Engineer: The target is the bacterial UPF0235 protein GX659_03485.

Target sequence: MDLNFRKTSDGIVLNCRVTPRAKKSAIKGERLGVLQVALNAPPVDGKANEELIRLLSKSTGIPKSRILIIKGLAGRDKSVLFQGVTEKDLVFK

Starting nanobody, numbered sequentially along the chain: DVQLQASGGGSVQAGGSLRLSCVASQNILSAYIGGWYRQVPGSQRERVALIGDWNAAYAGSVEGRFTISRDNAKNSIYLQMNNLKPEDSAVYYCRAAGSGEYWGQGTQVTVSS

Predicted starting complex, target first:
């Protein structure tokens, strides 16, 4: 995957595009450096965001406590910080 | 030019509480990661808490005792510090990070045993 990530002093930031109301939550791949994510959750506030964090944690092995949705509270375009990791640690299974 | 102003520090006995405030001079906090860091003289500045648009994360040493919050309408980030311990004594700095990085000037917290 050719993701556009940004190294910061806090960790790695990725951009995601989420598609809510999917039949199954899954990492769908990458498009133009942006992670494509399907979520089995309604697009109401906390439910999609909770499911995004759960899926990203499961897919990377990074604890949910180290995953922060930093931008895109209500939108489908999200910026996500993975704390205390490098790009080598950021593998989606 | 963005400036952050941290306040609310002071002296308190162990078990006490303080609330820190950080006000930004411009309406940028909604697009930036807010954070609190602390530093004891002679040590590196350590991360205490971060807050994004949706959720927050904490250093293990403060989890359950400290709560970070933000009020985008007031351009402010807060740190509620409960059950303070002597090892929490430090200069506390607020930070906003995004397309740029901005630091507040510190506010001293001193916890007596």
């Amino acid at each position: 995957m050719d993701l556009n990530f940004r190294k910061t002093s806090d960790g790695i930031v990725l951009n995601c595009r989420v598609t809510p109301r999917a039949k199954k939550s899954a990492i769908k791949g990458e498009r133009l450096g942006v992670l494509q994510v399907a979520l089995n959750a309604p697009p109401v506030d906390g439910k999609a965001n909770e499911e995004l964090i759960r899926l990203l944690s499961k897919s990377t092995g990074i604890p949910k406590s180290r995953i922060l949705i930093i931008k895109g509270l209500a939108g489908r375009d999200k910026s996500v910080l993975f704390q205390g990791v490098t790009e080598k640690d950021l593998v989606f299974k | 030019d963005v400036q952050l102003q941290a306040s609310g520090g002071g002296s308190v006995q162990a078990g006490g509480s303080l609330r820190l405030s950080c006000v930004a001079s411009q309406n940028i906090l909604s697009a930036y990661i807010g954070g609190w860091y602390r530093q004891v003289p002679g040590s590196q500045r350590e991360r205490v808490a971060l807050i994004g648009d949706w959720n927050a994360a904490y250093a293990g040493s403060v989890e359950g005792r400290f709560t970070i919050s933000r009020d985008n309408a007031k351009n402010s980030i807060y740190l509620q510090m409960n059950n303070l311990k002597p090892e929490d004594s430090a200069v506390y700095y607020c930070r906003a990070a995004g397309s740029g990085e901005y630091w507040g000037q510190g506010t001293q917290v001193t916890v007596s045993s």

Analyst: Every structure and binding effect discussed here is computed rather than measured.

Engineer: How would you classify the binder mutant with tryptophan 54 to methionine and glycine 98 to tyrosine?

Analyst: Strongly affinity-reducing, by prediction. Trp54 in CDR2 rests against target Gly46, Asn49, Ile69 and Leu73, while Gly98 in CDR3 only grazes target Arg6. The mutant cannot be placed reliably, so contacts cannot say whether the lost ring or the added bulk matters.

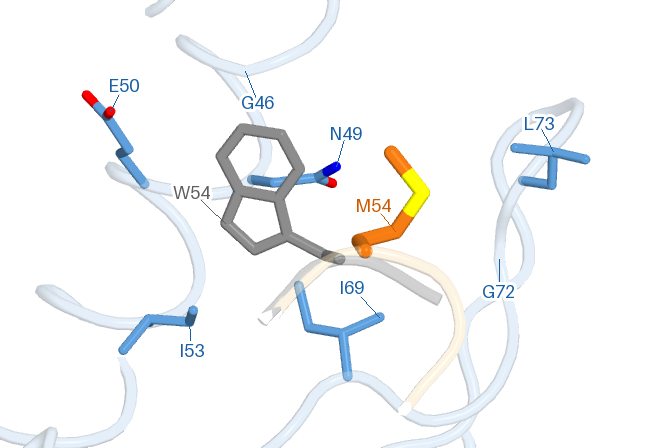
Tryptophan 54 to methionine, with the old side chain gray, the new one orange, and target residues including Asn49, Ile69 and Leu73 blue. These views use one predicted model apiece and draw its polar contacts as dashes; the text follows the consensus of the predictions, so the two can differ.

Engineer: True or false: leucine 50 to phenylalanine with aspartate 53 to serine strengthens binding.

Analyst: False; predicted binding gets weaker. In CDR2, Asp53 hydrogen-bonds to the backbone of target Ile69, Ile70, Gly72 and Leu73, whereas the shorter serine bonds only to Ile69. Target Asp10 also loses its packing with binder position 50 and its salt bridge to framework Arg47. Either mutation could be responsible.

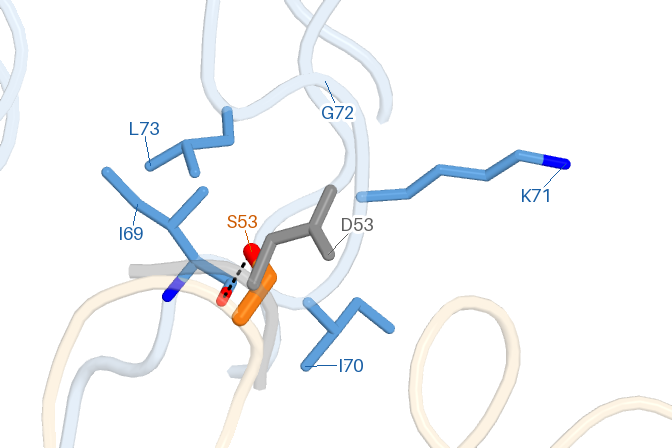
Aspartate 53 to serine, beside target Ile69 through Leu73.

Engineer: How does isoleucine 51 to lysine with alanine 56 to arginine compare with the working design?

Analyst: It probably matches it. Both CDR2 positions just brush target Leu68 before and after, so the new positive charges apparently find no partner. The starting sequence remains the working design.

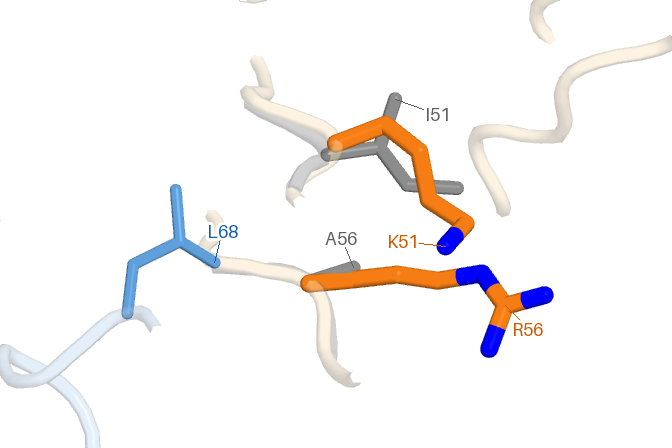
Isoleucine 51 to lysine and alanine 56 to arginine, near target Leu68.

Engineer: What is the net effect of tryptophan 54 to valine with arginine 95 to serine?

Analyst: A large net loss in predicted binding. Valine keeps most of the tryptophan's partners but misses target Gly46. In CDR3, serine gives up Arg95's hydrogen bond to target Ser9 and salt bridge to Asp10. Losing that charge pair plausibly hurts, though its share cannot be separated.

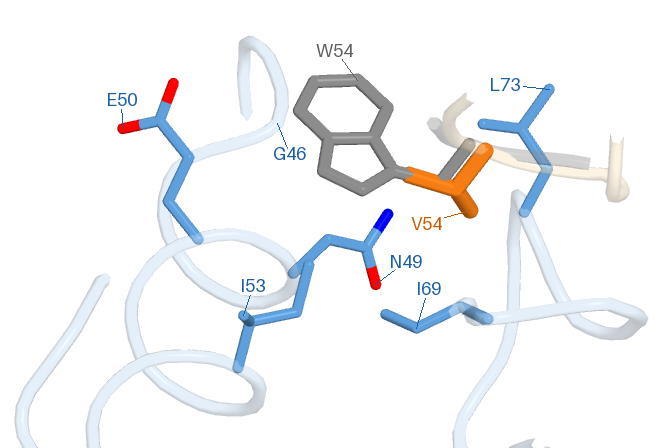
Tryptophan 54 to valine, with target Gly46, Asn49, Ile69 and Leu73.

Engineer: Which way does affinity move with asparagine 55 to phenylalanine?

Analyst: Sharply downward, in the prediction. Asn55 in CDR2 hydrogen-bonds to the backbone of target Ile67 and Ile69 and lies against Leu68. The mutant has no dependable binding arrangement, plausibly because a bulky nonpolar ring cannot replace the amide's bonds.

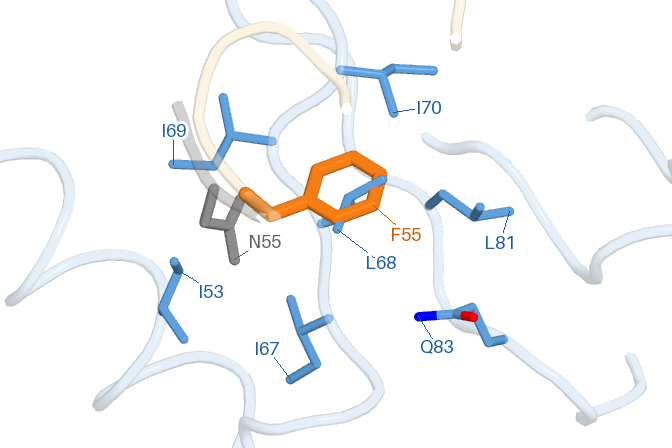
Asparagine 55 to phenylalanine, overlaid on the earlier design's pose beside target Ile67, Leu68 and Ile69.

Engineer: What does aspartate 53 to glutamate with glycine 98 to leucine do to binding?

Analyst: It strengthens predicted binding, and both mutations enter the working design. Glu53 retains the charge and the hydrogen bonds to target Ile69, Ile70, Gly72 and Leu73, while Leu98 still only skims target Arg6. Elsewhere, binder Glu101 gains a hydrogen bond to target Ser9. That may help, but contacts at the mutated positions do not explain the gain.

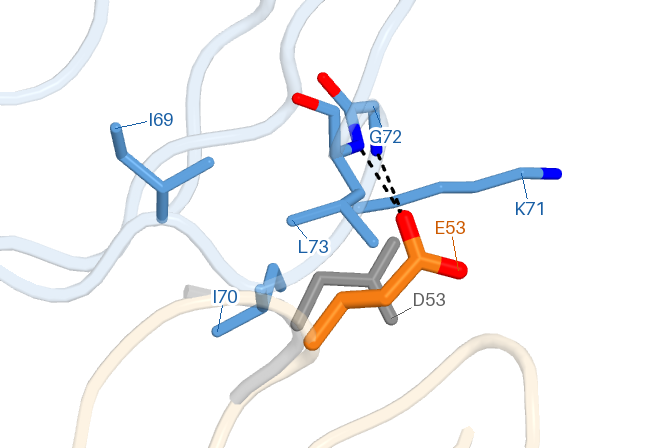
Aspartate 53 to glutamate, alongside target Ile69 through Leu73.

Engineer: Is tyrosine 32 to aspartate with asparagine 55 to tyrosine enhancing, reducing or neutral?

Analyst: It greatly reduces modelled affinity. Tyr32 in CDR1 has no stable target contact to lose, so suspicion falls on removing Asn55's bonds to the target backbone. The mutant's placement is too uncertain to confirm that.

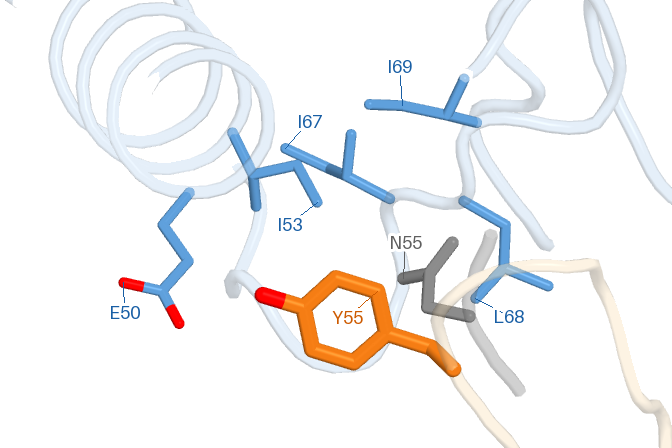
Asparagine 55 to tyrosine, with target Ile67, Leu68 and Ile69.

Engineer: True or false: isoleucine 51 to valine with glycine 52 to aspartate improves binding.

Analyst: False; computed binding gets much weaker. Ile51 lightly touches target Leu68, and Gly52 skirts Leu68, Ile69 and Ile70. A charged side chain may not fit so near that strand, but with two mutations and no trustworthy complex, this is conjecture.

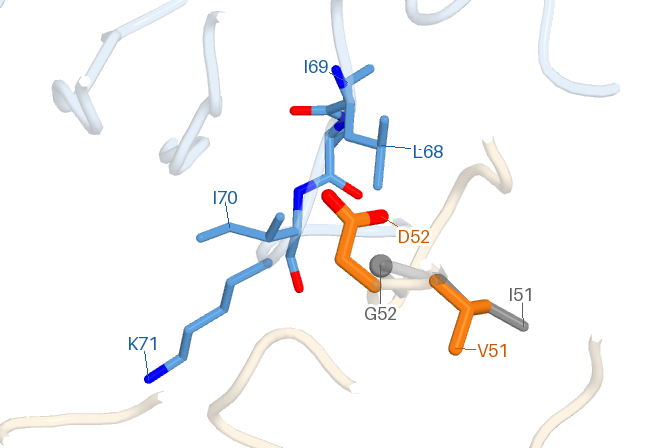
Glycine 52 to aspartate and isoleucine 51 to valine, overlaid on the earlier design's pose near target Leu68 through Lys71.

Engineer: Evaluate tyrosine 32 to threonine with arginine 95 to leucine against the working design.

Analyst: It probably underperforms by a wide margin. Thr32 hardly reaches target Ile70, and uncharged leucine cannot reproduce Arg95's bonds to target Ser9 and Asp10. Binder Glu53 also loses its backbone bond to Ile70. Both mutants lacking Arg95 fare badly, suggesting that it matters, although neither isolates it.

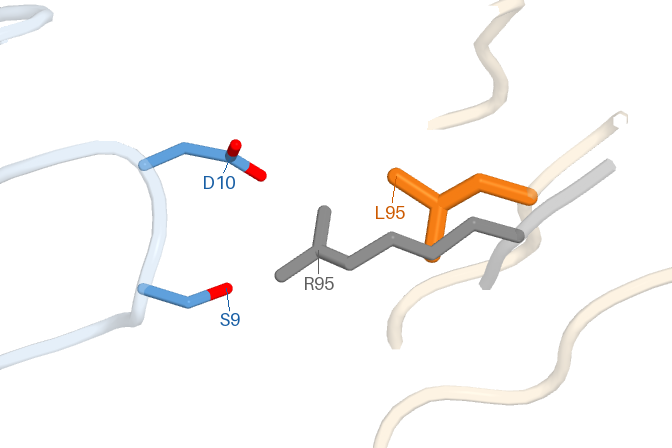
Arginine 95 to leucine, with target Ser9 and Asp10.

Engineer: What is the net effect of tyrosine 32 to aspartate alone?

Analyst: No net effect is predicted, and it is not kept. Neither residue holds a contact with the target. Binder Leu98 picks up target Ile70, while binder Glu101 lets go of Ser9. This points to Tyr55 as the problem in the earlier mutant containing Asp32.

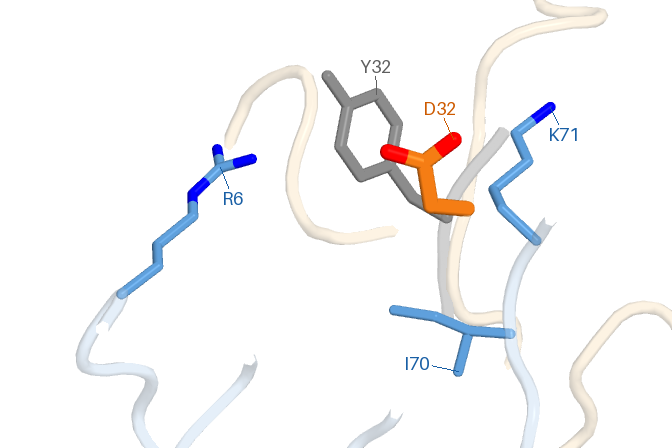
Tyrosine 32 to aspartate, with target Arg6, Ile70 and Lys71.

Engineer: Where does affinity go with isoleucine 33 to tryptophan and asparagine 55 to tryptophan?

Analyst: Predicted affinity falls steeply. Ile33 in CDR1 nestles against target Ile70 and Leu81, and Asn55 bonds to the target backbone. With two large rings, no convincing complex emerges. That fits the other aromatics tried at 55, though Trp33 may contribute.

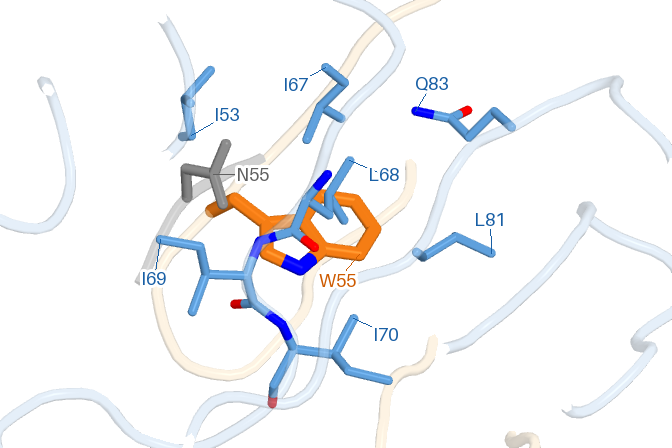
Asparagine 55 to tryptophan, overlaid on the earlier design's pose by target Ile67 through Ile70.

Engineer: What does tyrosine 32 to aspartate with tryptophan 54 to tyrosine do?

Analyst: Nothing notable; modelled binding holds steady, and the working design stays. Tyr54 keeps the tryptophan's partners, adds target Glu50 and Ile53, and hydrogen-bonds to the Gly46 backbone. Since Asp32 alone is neutral, another aromatic seems acceptable at 54, though the extra contacts bring no evident benefit.

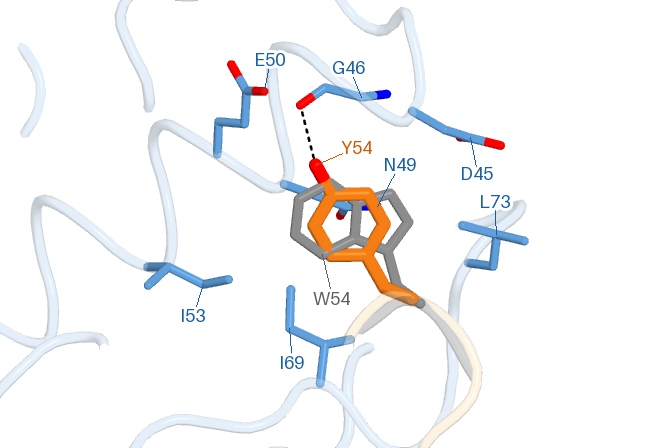
Tryptophan 54 to tyrosine, among target Gly46, Asn49, Glu50 and Ile53.

Engineer: Classify the mutant with isoleucine 33 to glycine and alanine 57 to arginine.

Analyst: Affinity-reducing, by prediction. In CDR2, Ala57 touches target Leu68, whereas arginine reaches the backbone of Lys64, Ser65 and Ile67 with hydrogen bonds. However, glycine removes Ile33's hydrophobic packing against target Ile70 and Leu81, and binder Arg47 and Glu101 lose hydrogen bonds. Those losses may outweigh whatever arginine adds.

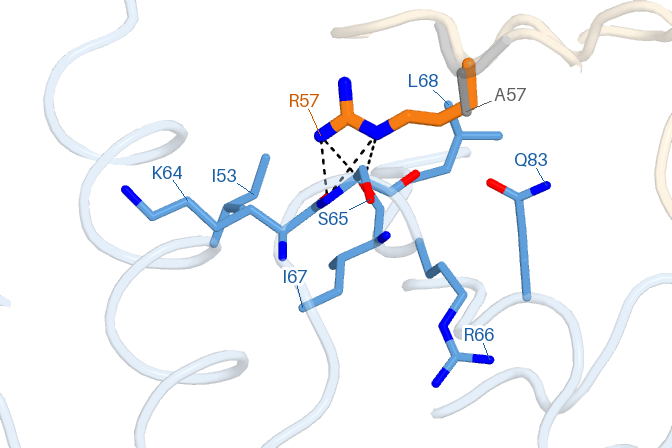
Alanine 57 to arginine, with target Lys64, Ser65, Ile67 and Gln83.

Engineer: True or false: asparagine 55 to aspartate strengthens binding.

Analyst: False; predicted binding is far weaker, with no reliable placement. Aspartate is nearly the same size as asparagine, but swaps a hydrogen-bond donor for a negative charge, a poor match for backbone carbonyls at target Ile67 and Ile69. A need for that precisely placed amide would explain every substitution tried here.

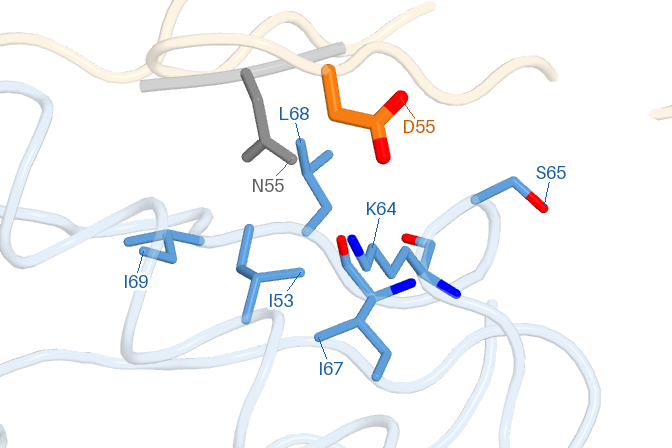
Asparagine 55 to aspartate, near target Ile67, Leu68 and Ile69.

Engineer: How does alanine 31 to serine compare with the working design?

Analyst: It probably performs the same, and is not carried forward. Either CDR1 residue makes only glancing contact with target Lys71, so the added hydroxyl seems to offer little.

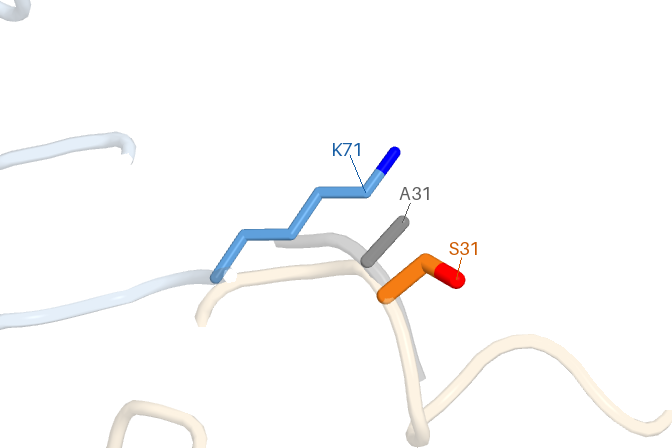
Alanine 31 to serine, beside target Lys71.

Engineer: What is the net effect of alanine 57 to leucine?

Analyst: A net gain in predicted binding, so it joins the working design. Leucine keeps alanine's contact with target Leu68 and extends to Ser65, Arg66, Ile67 and Gln83. Binder Arg47 and Leu50 lose contacts with Gln83, but the larger nonpolar side chain apparently covers enough surface to more than compensate.

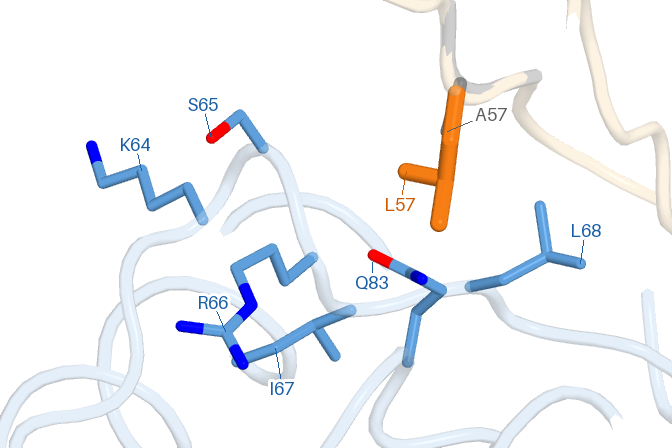
Alanine 57 to leucine, with target Ser65 through Leu68 and Gln83.

Engineer: Which direction does affinity move with leucine 29 to threonine and tryptophan 54 to phenylalanine?

Analyst: Upward, as modelled, and both are kept. Position 29 in CDR1 has no lasting target contact either way. Trp54 by now meets target Gly46, Asn49, Glu50, Ile69 and Leu73; phenylalanine retains these and adds Ile53, while binder Arg47 settles against target Gln83. The smaller ring may fit better against the helix, though an indirect effect of Thr29 remains possible.

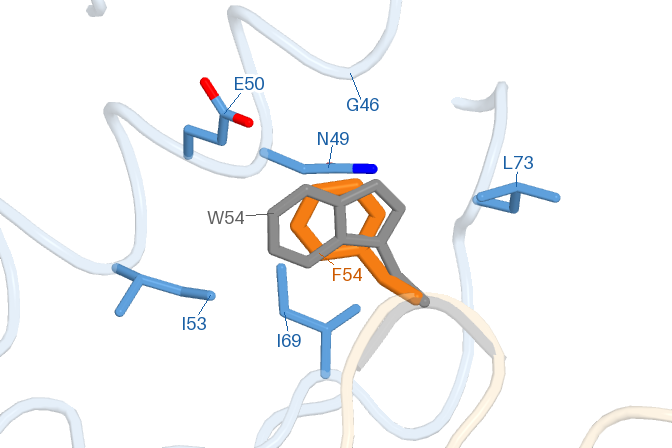
Tryptophan 54 to phenylalanine, among target Asn49, Glu50, Ile53 and Ile69.

Engineer: Which design is best overall?

Analyst: This latest one, predicted to bind far better than the start. It carries leucine 29 to threonine, aspartate 53 to glutamate, tryptophan 54 to phenylalanine, alanine 57 to leucine and glycine 98 to leucine.

Its sequence is: DVQLQASGGGSVQAGGSLRLSCVASQNITSAYIGGWYRQVPGSQRERVALIGEFNALYAGSVEGRFTISRDNAKNSIYLQMNNLKPEDSAVYYCRAALSGEYWGQGTQVTVSS

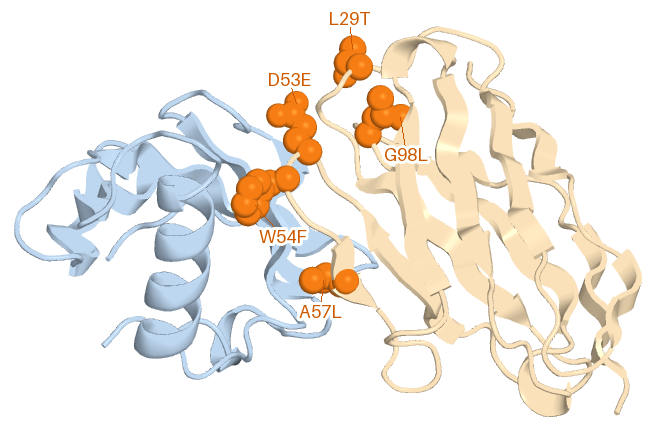
The whole final complex, with the target pale blue, the binder pale orange and side chains that differ from the start as orange spheres.

Engineer: What does this target want from a binder?

Analyst: The predictions favor a CDR2 that hydrogen-bonds along the target backbone from Ile67 to Leu73, using an acidic residue at binder position 53 and, most clearly, asparagine at 55. Beside those bonds, they favor an aromatic ring at 54 between the target's helix and strand, and leucine at 57 covering target Ser65 through Leu68 and Gln83.

Support appears to come from hydrophobic binder Ile33 against target Ile70, and from a polar cluster in which binder Arg95, Tyr37 and Glu101 engage the target's Ser9 and Asp10 loop. Binder positions 31, 32 and 56 seem to tolerate some change without offering much.

The predictions argue against aromatics or aspartate at 55. Less certainly, because the evidence comes from paired mutations, they also disfavor losing the ring at 54, shortening 53 to serine, placing aspartate at 52, stripping the side chain from 33 or removing the positive charge at 95.